# Mutating a two-helix minibinder surface on a Pseudomonadota acetyltransferase

Target, an acetyltransferase from Pseudomonadota (possibly one domain of it): MHIRAAKTNDVVKISELVTSLSHFYLTKSENELPEWFAQTLTHSAFLKRLESHEYSNFIYELDGEIIGYLAMKGNSHLFHLFVSEKHQGKGLSRALWEFATSVCISNTYTLRSSIYAIPVYRKFGFIESDTAGEKDGISFQPMELRV
Starting minibinder, 94 residues: MSKESLREELREVFYELLELFREFKEEIGEEVDDEVLEDFLDNIAEFFEFLNGDGDGASEEELSAKLEYYKEYKEDMEAYQASIKALIASRRSR

The predicted pose of the binder on its target:
Amino acid sequence: MHIRAAKTNDVVKISELVTSLSHFYLTKSENELPEWFAQTLTHSAFLKRLESHEYSNFIYELDGEIIGYLAMKGNSHLFHLFVSEKHQGKGLSRALWEFATSVCISNTYTLRSSIYAIPVYRKFGFIESDTAGEKDGISFQPMELRV
Amino acid sequence: MSKESLREELREVFYELLELFREFKEEIGEEVDDEVLEDFLDNIAEFFEFLNGDGDGASEEELSAKLEYYKEYKEDMEAYQASIKALIASRRSR
């Protein structure tokens, strides 16, 4: 298992990983993702972020499979952190996070968590920073970490 | 040199490489192909993994070889950065 920079030819595998886990944001399991959210998960959306210097994109790879993905927007905002369901509970999220914050230095980090990921981010030292919200069946918990 | 002393030197070089990467990206990131930044980051990621588990069983010989490799790598990237900065400065003076 190896951390590396995400590359543009990783788009399909990254999109598949993130899309397979996007249901954790839905408040009702049978709802489809709203258009504004689904548009952030298209191949073209991932390609734009991979090509943008505003984003830093890291992957966890095992034998050619992408099993983890982390995207920072700027130096302070955790945009995406996903680990394949099969590989959860093995410290991959922490390893990706620790590497990303070694590369992206900030006094304060922010994110919007799924309800299911809140315990993971609390272990990283994040605390809830605002009231949890819902938009079009997608729930989010804003959180922040002051270094 | 003891294993612990070698590991401490490796950590120092690692943090120097991180600082260099941030300067590199800021100062010349728009002037180089994305592959240059990606390759640099991949080297740093391998080093990170070595320091955080993959290298726990390393011999003194292996630690010493890693230290020499990453010191040389740092020097190579510094030389590359300097050459690109000189090129930028030449363009601005014309």

Acetyltransferases move an acetyl group from acetyl-CoA onto a substrate. The binder's first two helices sit on a surface built from the target's N-terminal strand (His2 to Ala5), a neighbouring strand (Ser56 to Tyr60) and a helix carrying Glu98, Phe99, Ser102 and Val103. Its middle is greasy: Ile3, Ala5, Phe58, Phe99 and Val103. Around that lie polar and charged groups, including Lys7, Glu51, His53, Ser56 and Glu98.

In the starting model, binder residues Leu18, Phe21, Leu41, Ile44, Ala45 and Phe48 cover the greasy middle, while Arg22, Lys25, Asp34, Asp42 and Glu49 make polar contacts around it. Every structure here is a model, and every effect on binding comes from a computed interface score, not an experiment.

Each variant is compared with the working design, meaning the best predicted binder so far.

## Lys25Arg

Lys25, on binder helix 1, hydrogen-bonds to target Ser56. Swapping it for arginine keeps the positive charge but changes the head group. The score calls it even, so the working design stays as it is. Arg25 makes the same hydrogen bond, and binder Asp42 now also rests against target Arg4. The likely reason is that either basic side chain can serve a polar serine.

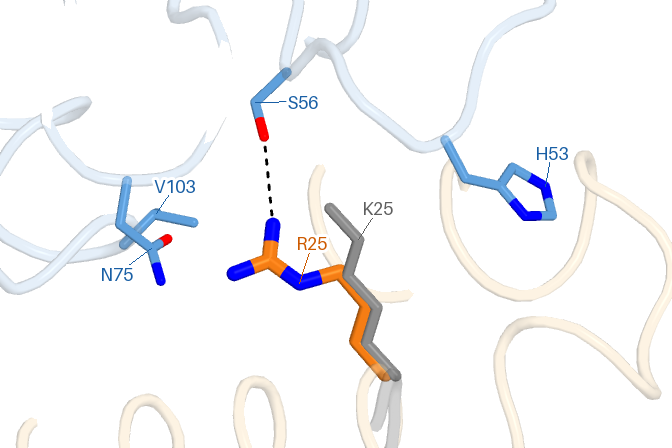
Lys25Arg near target His53, Ser56, Asn75 and Val103, with the old side chain gray, the new one orange and the target's residues blue. In every panel, a dashed line is a polar contact in that particular model; the description keeps to bonds found in a majority of the models.

## Leu18Ile

Leu18, on helix 1, lies against target Ser102 and Val103. Isoleucine is equally greasy but branches closer to the backbone. This variant is predicted to weaken binding greatly, and the working design is kept. Ile18 still meets Ser102 and Val103, but neighbouring Arg22 loses its hydrogen bond to the backbone of Ser102. The change of shape may disturb the local fit, though these contacts alone don't explain so large a loss.

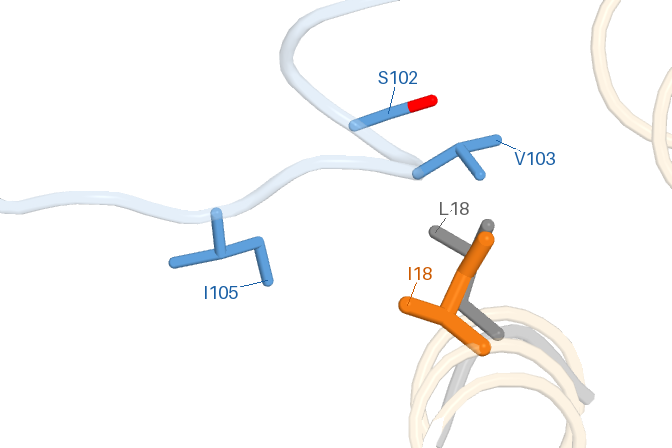
Leu18Ile beside target Ser102, Val103 and Ile105.

## Glu38Ser

Glu38, on helix 2, lies against target Ala5. Serine is smaller and uncharged. The variant is a better predicted binder and becomes the working design. Ser38 makes only slight contact with Ala5 and Lys7, so the gain doesn't come from added contact. More likely, a charged group pressed against alanine was a poor match.

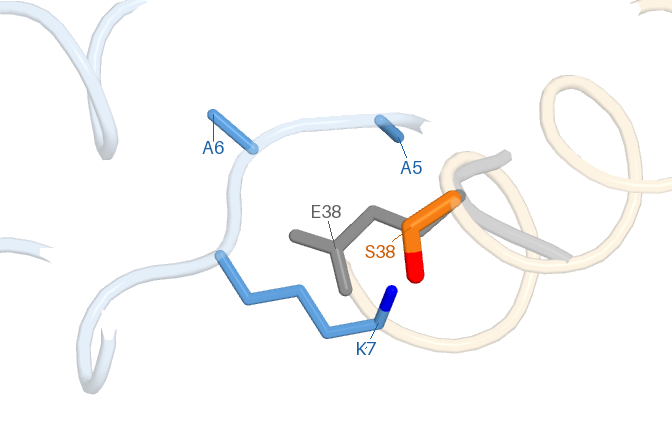
Glu38Ser near target Ala5, Ala6 and Lys7.

## Leu41Glu

Leu41, in the middle of helix 2, touches target Ala5, Phe58, Phe99 and Val103. Glutamate puts a negative charge there. The variant is strongly disfavored by the calculation, and Leu41 stays. The model no longer places the binder with confidence, so there are no new contacts to interpret. Burying a charge among greasy residues is the probable problem.

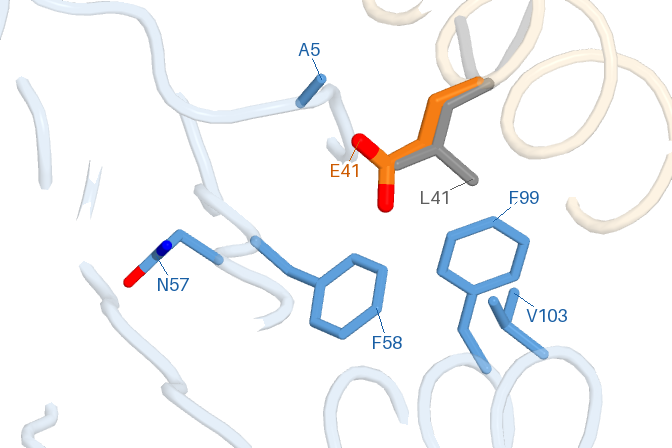
Leu41Glu, laid onto the earlier design's pose, near target Ala5, Asn57, Phe58, Phe99 and Val103.

## Asp34Lys, Glu49Met and Asn52Arg

All three residues are on helix 2. Asp34 now only grazes target His53. Glu49 lies on His2 and Ile3 and hydrogen-bonds to their backbone, while Asn52 has no lasting contact. Together the mutations are predicted to strengthen binding, and all three are carried forward. Lys34 hydrogen-bonds to the backbone of Glu51, Met49 rests on Ile3, and Arg52 lies on Ala95 and forms a salt bridge with Glu98. Binder Glu30 loses its contact with His53. The new charge pair at Glu98 may help, but the three shares can't be separated.

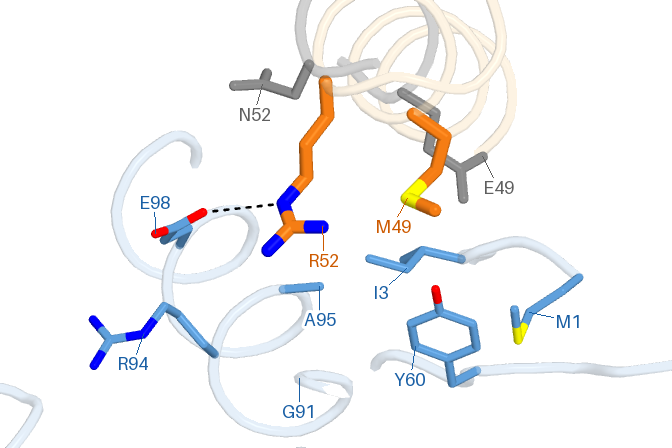
Glu49Met and Asn52Arg near target residues including Ile3, Arg94, Ala95 and Glu98.

## Lys34Ile and Phe48Met

Lys34 hydrogen-bonds to the backbone of target Glu51, and Phe48, further along helix 2, covers Ile3, Glu98 and Phe99. Both become uncharged, flexible or branched greasy side chains. The predicted loss is large, and neither mutation is kept. Ile34 lies against Glu51 and His53, while Met48 touches only Phe99. The backbone of binder Val32 gains a hydrogen bond to His53, but Arg52 no longer rests on Ala95. Losing the broad aromatic ring may matter, though the pair leaves the blame undivided.

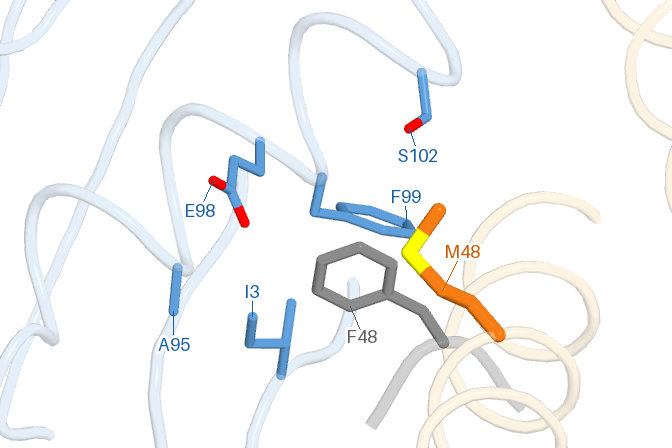
Phe48Met near target Ile3, Ala95, Glu98, Phe99 and Ser102.

## Lys25Arg and Asp42Ser

Lys25 now only brushes Ser56 and its neighbours. Asp42, on helix 2, hydrogen-bonds to the backbone of target Ala5 and forms a salt bridge with Lys7. The double variant is superior by the score, and both mutations enter the working design. Arg25 hydrogen-bonds to Ser56. Ser42 keeps the bond to Ala5's backbone and rests on Arg4, but gives up the salt bridge. Lys34 also settles against Glu51. Since a charge pair is lost, the contacts don't clearly explain the gain. Lys25Arg made no difference in the earlier background, but that doesn't settle its share here.

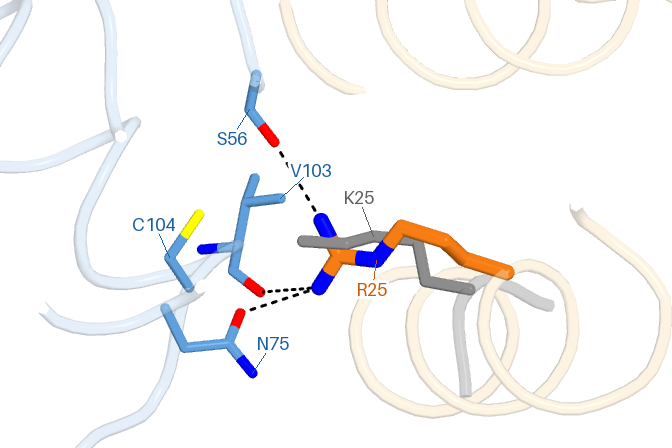
Lys25Arg near target Ser56, Asn75, Val103 and Cys104.

## Leu41Glu and Asp56Glu

Leu41 still touches Ala5, Phe58, Phe99 and Val103. Asp56, in a binder loop, has no lasting target contact. The pair is a far poorer predicted binder, and the working design is unchanged. Glu41 keeps only Phe58, and Glu56 still touches nothing steadily. New hydrogen bonds, from Gly29's backbone to His53 and from Lys34 to the backbone of Ser52, don't make up for it. The charge at 41 is the likelier culprit, given the earlier single variant.

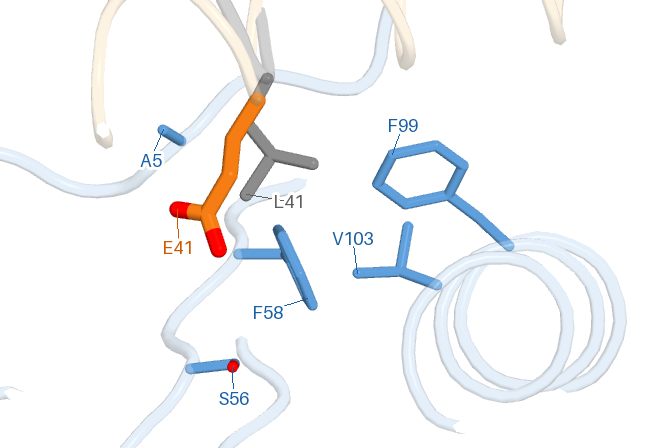
Leu41Glu near target Ala5, Ser56, Phe58, Phe99 and Val103.

## Glu30Ser

Glu30, at the end of helix 1, grazes target His53. Serine removes its charge and much of its length. The calculation sees no real difference, so Glu30 remains. Ser30 grazes His53 in the same way, which suggests that the side chain contributes little here.

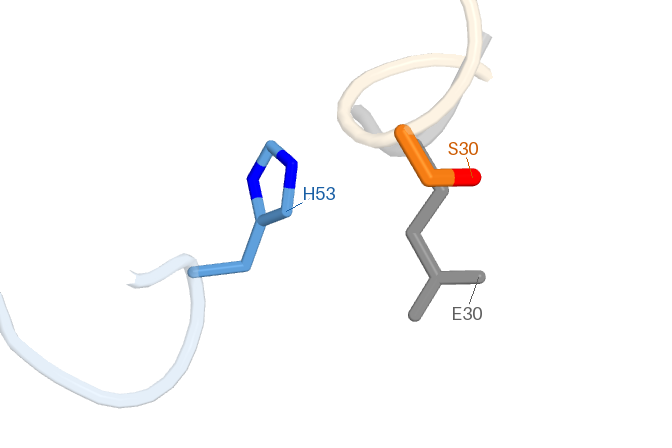
Glu30Ser beside target His53.

## Leu18Ala, Asp33Pro and Leu41Glu

Leu18 covers Ser102 and Val103, Leu41 covers the greasy middle, and loop residue Asp33 has no steady contact. The triple variant is predicted to weaken binding severely, and none of it is kept. The binder shifts on the target. Ala18 and Pro33 make only glancing contacts, while Glu41 reaches Ser56 and Phe58. Contacts from Arg22, Lys34 and Ser42 disappear. Less greasy cover plus a misplaced charge would fit this result, but the individual shares are unknown.

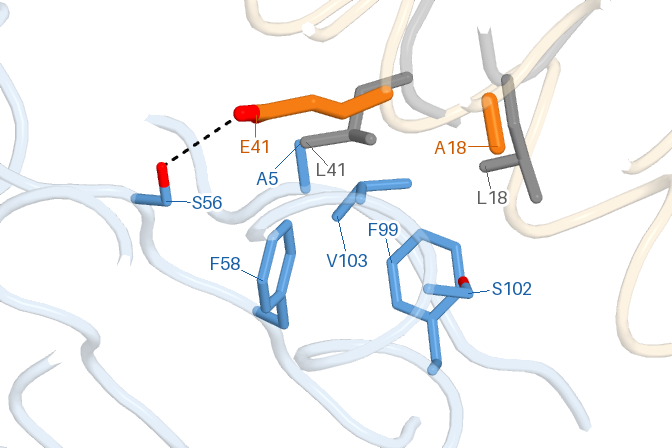
Leu41Glu and Leu18Ala near target residues including Phe58, Phe99, Ser102 and Val103.

## Phe24Met, Ser38Val and Arg94Gln

Ser38 lightly touches target Ala5, Ala6 and Lys7. Binder residues Phe24 and Arg94 have no steady target contact. The combination is inferior by the score, and the working design stands. Val38 now rests on Lys7, and Lys34 gains a hydrogen bond to the backbone of Ser52, while positions 24 and 94 still touch nothing steadily. A greasy side chain against a charged lysine is a plausible mismatch, but any of the three could be responsible.

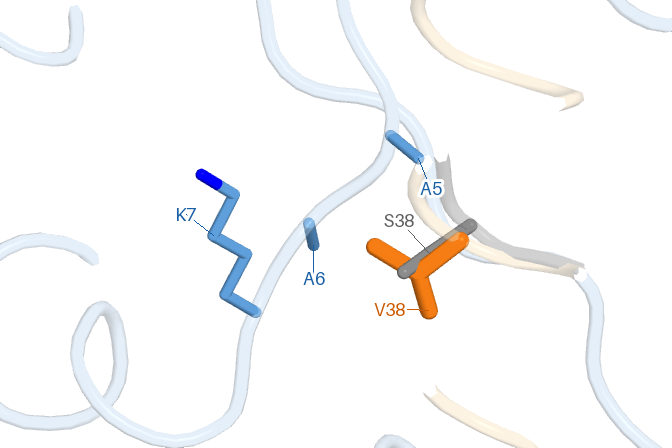
Ser38Val near target Ala5, Ala6 and Lys7.

## Leu41Glu in the current background

Leu41 has the same four neighbours: Ala5, Phe58, Phe99 and Val103. Here glutamate is tested alone again, now with the later mutations in place. A large predicted loss follows, and leucine is retained. Glu41 still lies against Ala5 and Phe58 but loses Phe99 and Val103. Again, a charge seems unsuited to this greasy patch.

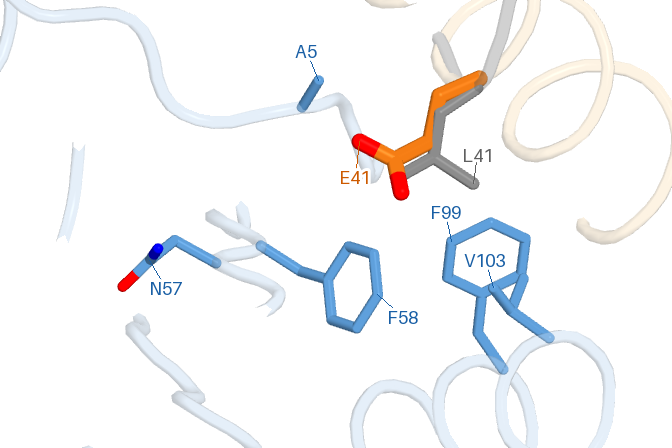
Leu41Glu near target Ala5, Asn57, Phe58, Phe99 and Val103.

## Arg52Lys

Arg52 lies on target Ala95 and forms a salt bridge with Glu98. Lysine keeps the positive charge. The two score about equally, so arginine stays. Lys52 makes both of the same contacts, while nearby Lys34 trades its packing on Glu51 for a hydrogen bond to the backbone of Ser52. Positive charge seems to matter more here than the exact head group.

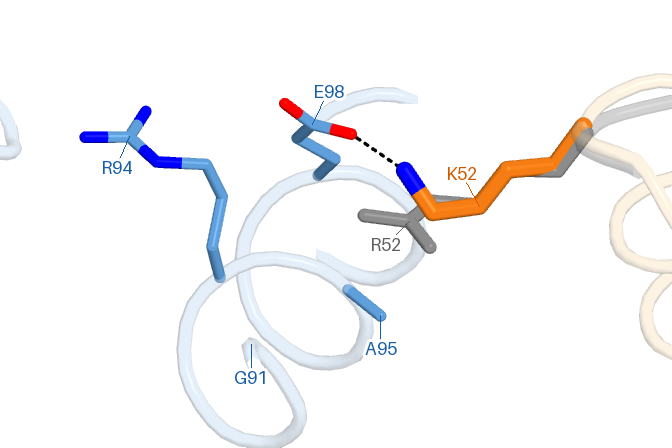
Arg52Lys near target Gly91, Arg94, Ala95 and Glu98.

## Leu18Glu

Leu18 lies on Ser102 and Val103. Glutamate replaces its greasy side chain with a charged one. This variant is heavily disfavored by the calculation, and Leu18 stays. The binder's placement becomes uncertain, so no new contacts can be read. A charge facing Val103 is the likely fault.

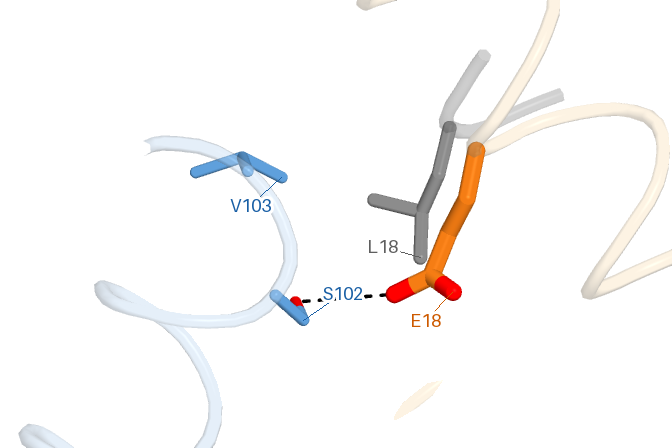
Leu18Glu beside target Ser102 and Val103.

## Lys34Gln

Lys34 rests against target Glu51. Glutamine is polar but uncharged. Predicted binding is essentially unchanged, and lysine is kept. Gln34 hydrogen-bonds to the backbone of Leu50 instead, so a polar alternative appears to serve as well as the charge.

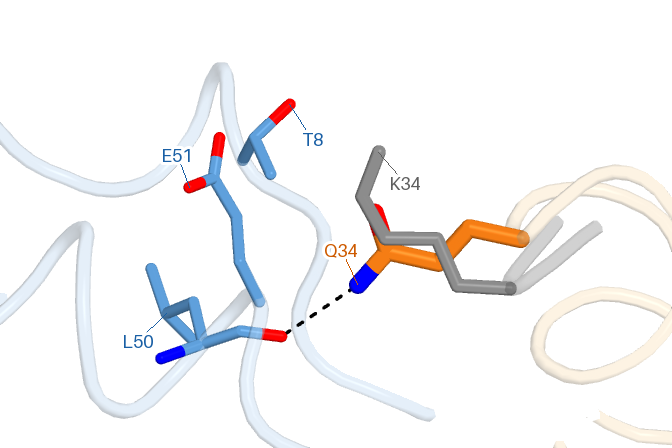
Lys34Gln near target Thr8, Leu50 and Glu51.

## The final design

The best predicted binder carries Lys25Arg, Asp34Lys, Glu38Ser, Asp42Ser, Glu49Met and Asn52Arg, and scores far better than the start: MSKESLREELREVFYELLELFREFREEIGEEVDKEVLSDFLSNIAEFFMFLRGDGDGASEEELSAKLEYYKEYKEDMEAYQASIKALIASRRSR

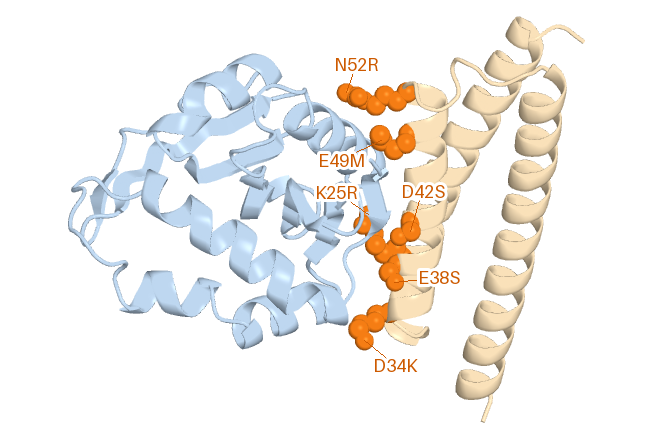
The whole final complex, with the target pale blue, the binder pale orange and the side chains that differ from the start shown as orange spheres.

## What this target wants from a binder

The predictions favor a greasy core on two helices. Leucine at 18 is the clearest demand beside Ser102 and Val103: isoleucine and glutamate each cost a lot alone. Leucine at 41 suits Ala5, Phe58, Phe99 and Val103, and glutamate there fails every time. Phe21, Ile44 and Ala45 also cover this core but weren't tested. Phe48 is worth keeping, although methionine was tried only alongside Lys34Ile.

Around the core, needs are looser. Position 52 suits a positive charge facing Glu98, with arginine and lysine equal. Position 25 accepts either base near Ser56, and position 34 accepts lysine or glutamine near Glu51. At 38, small, polar serine is favored over glutamate, and valine is doubtful. Ser42 and Met49 belong to winning combinations, so their own value is unproven.

Above all, avoid placing a negative charge in the greasy middle, and don't judge a mutation by its number of contacts alone.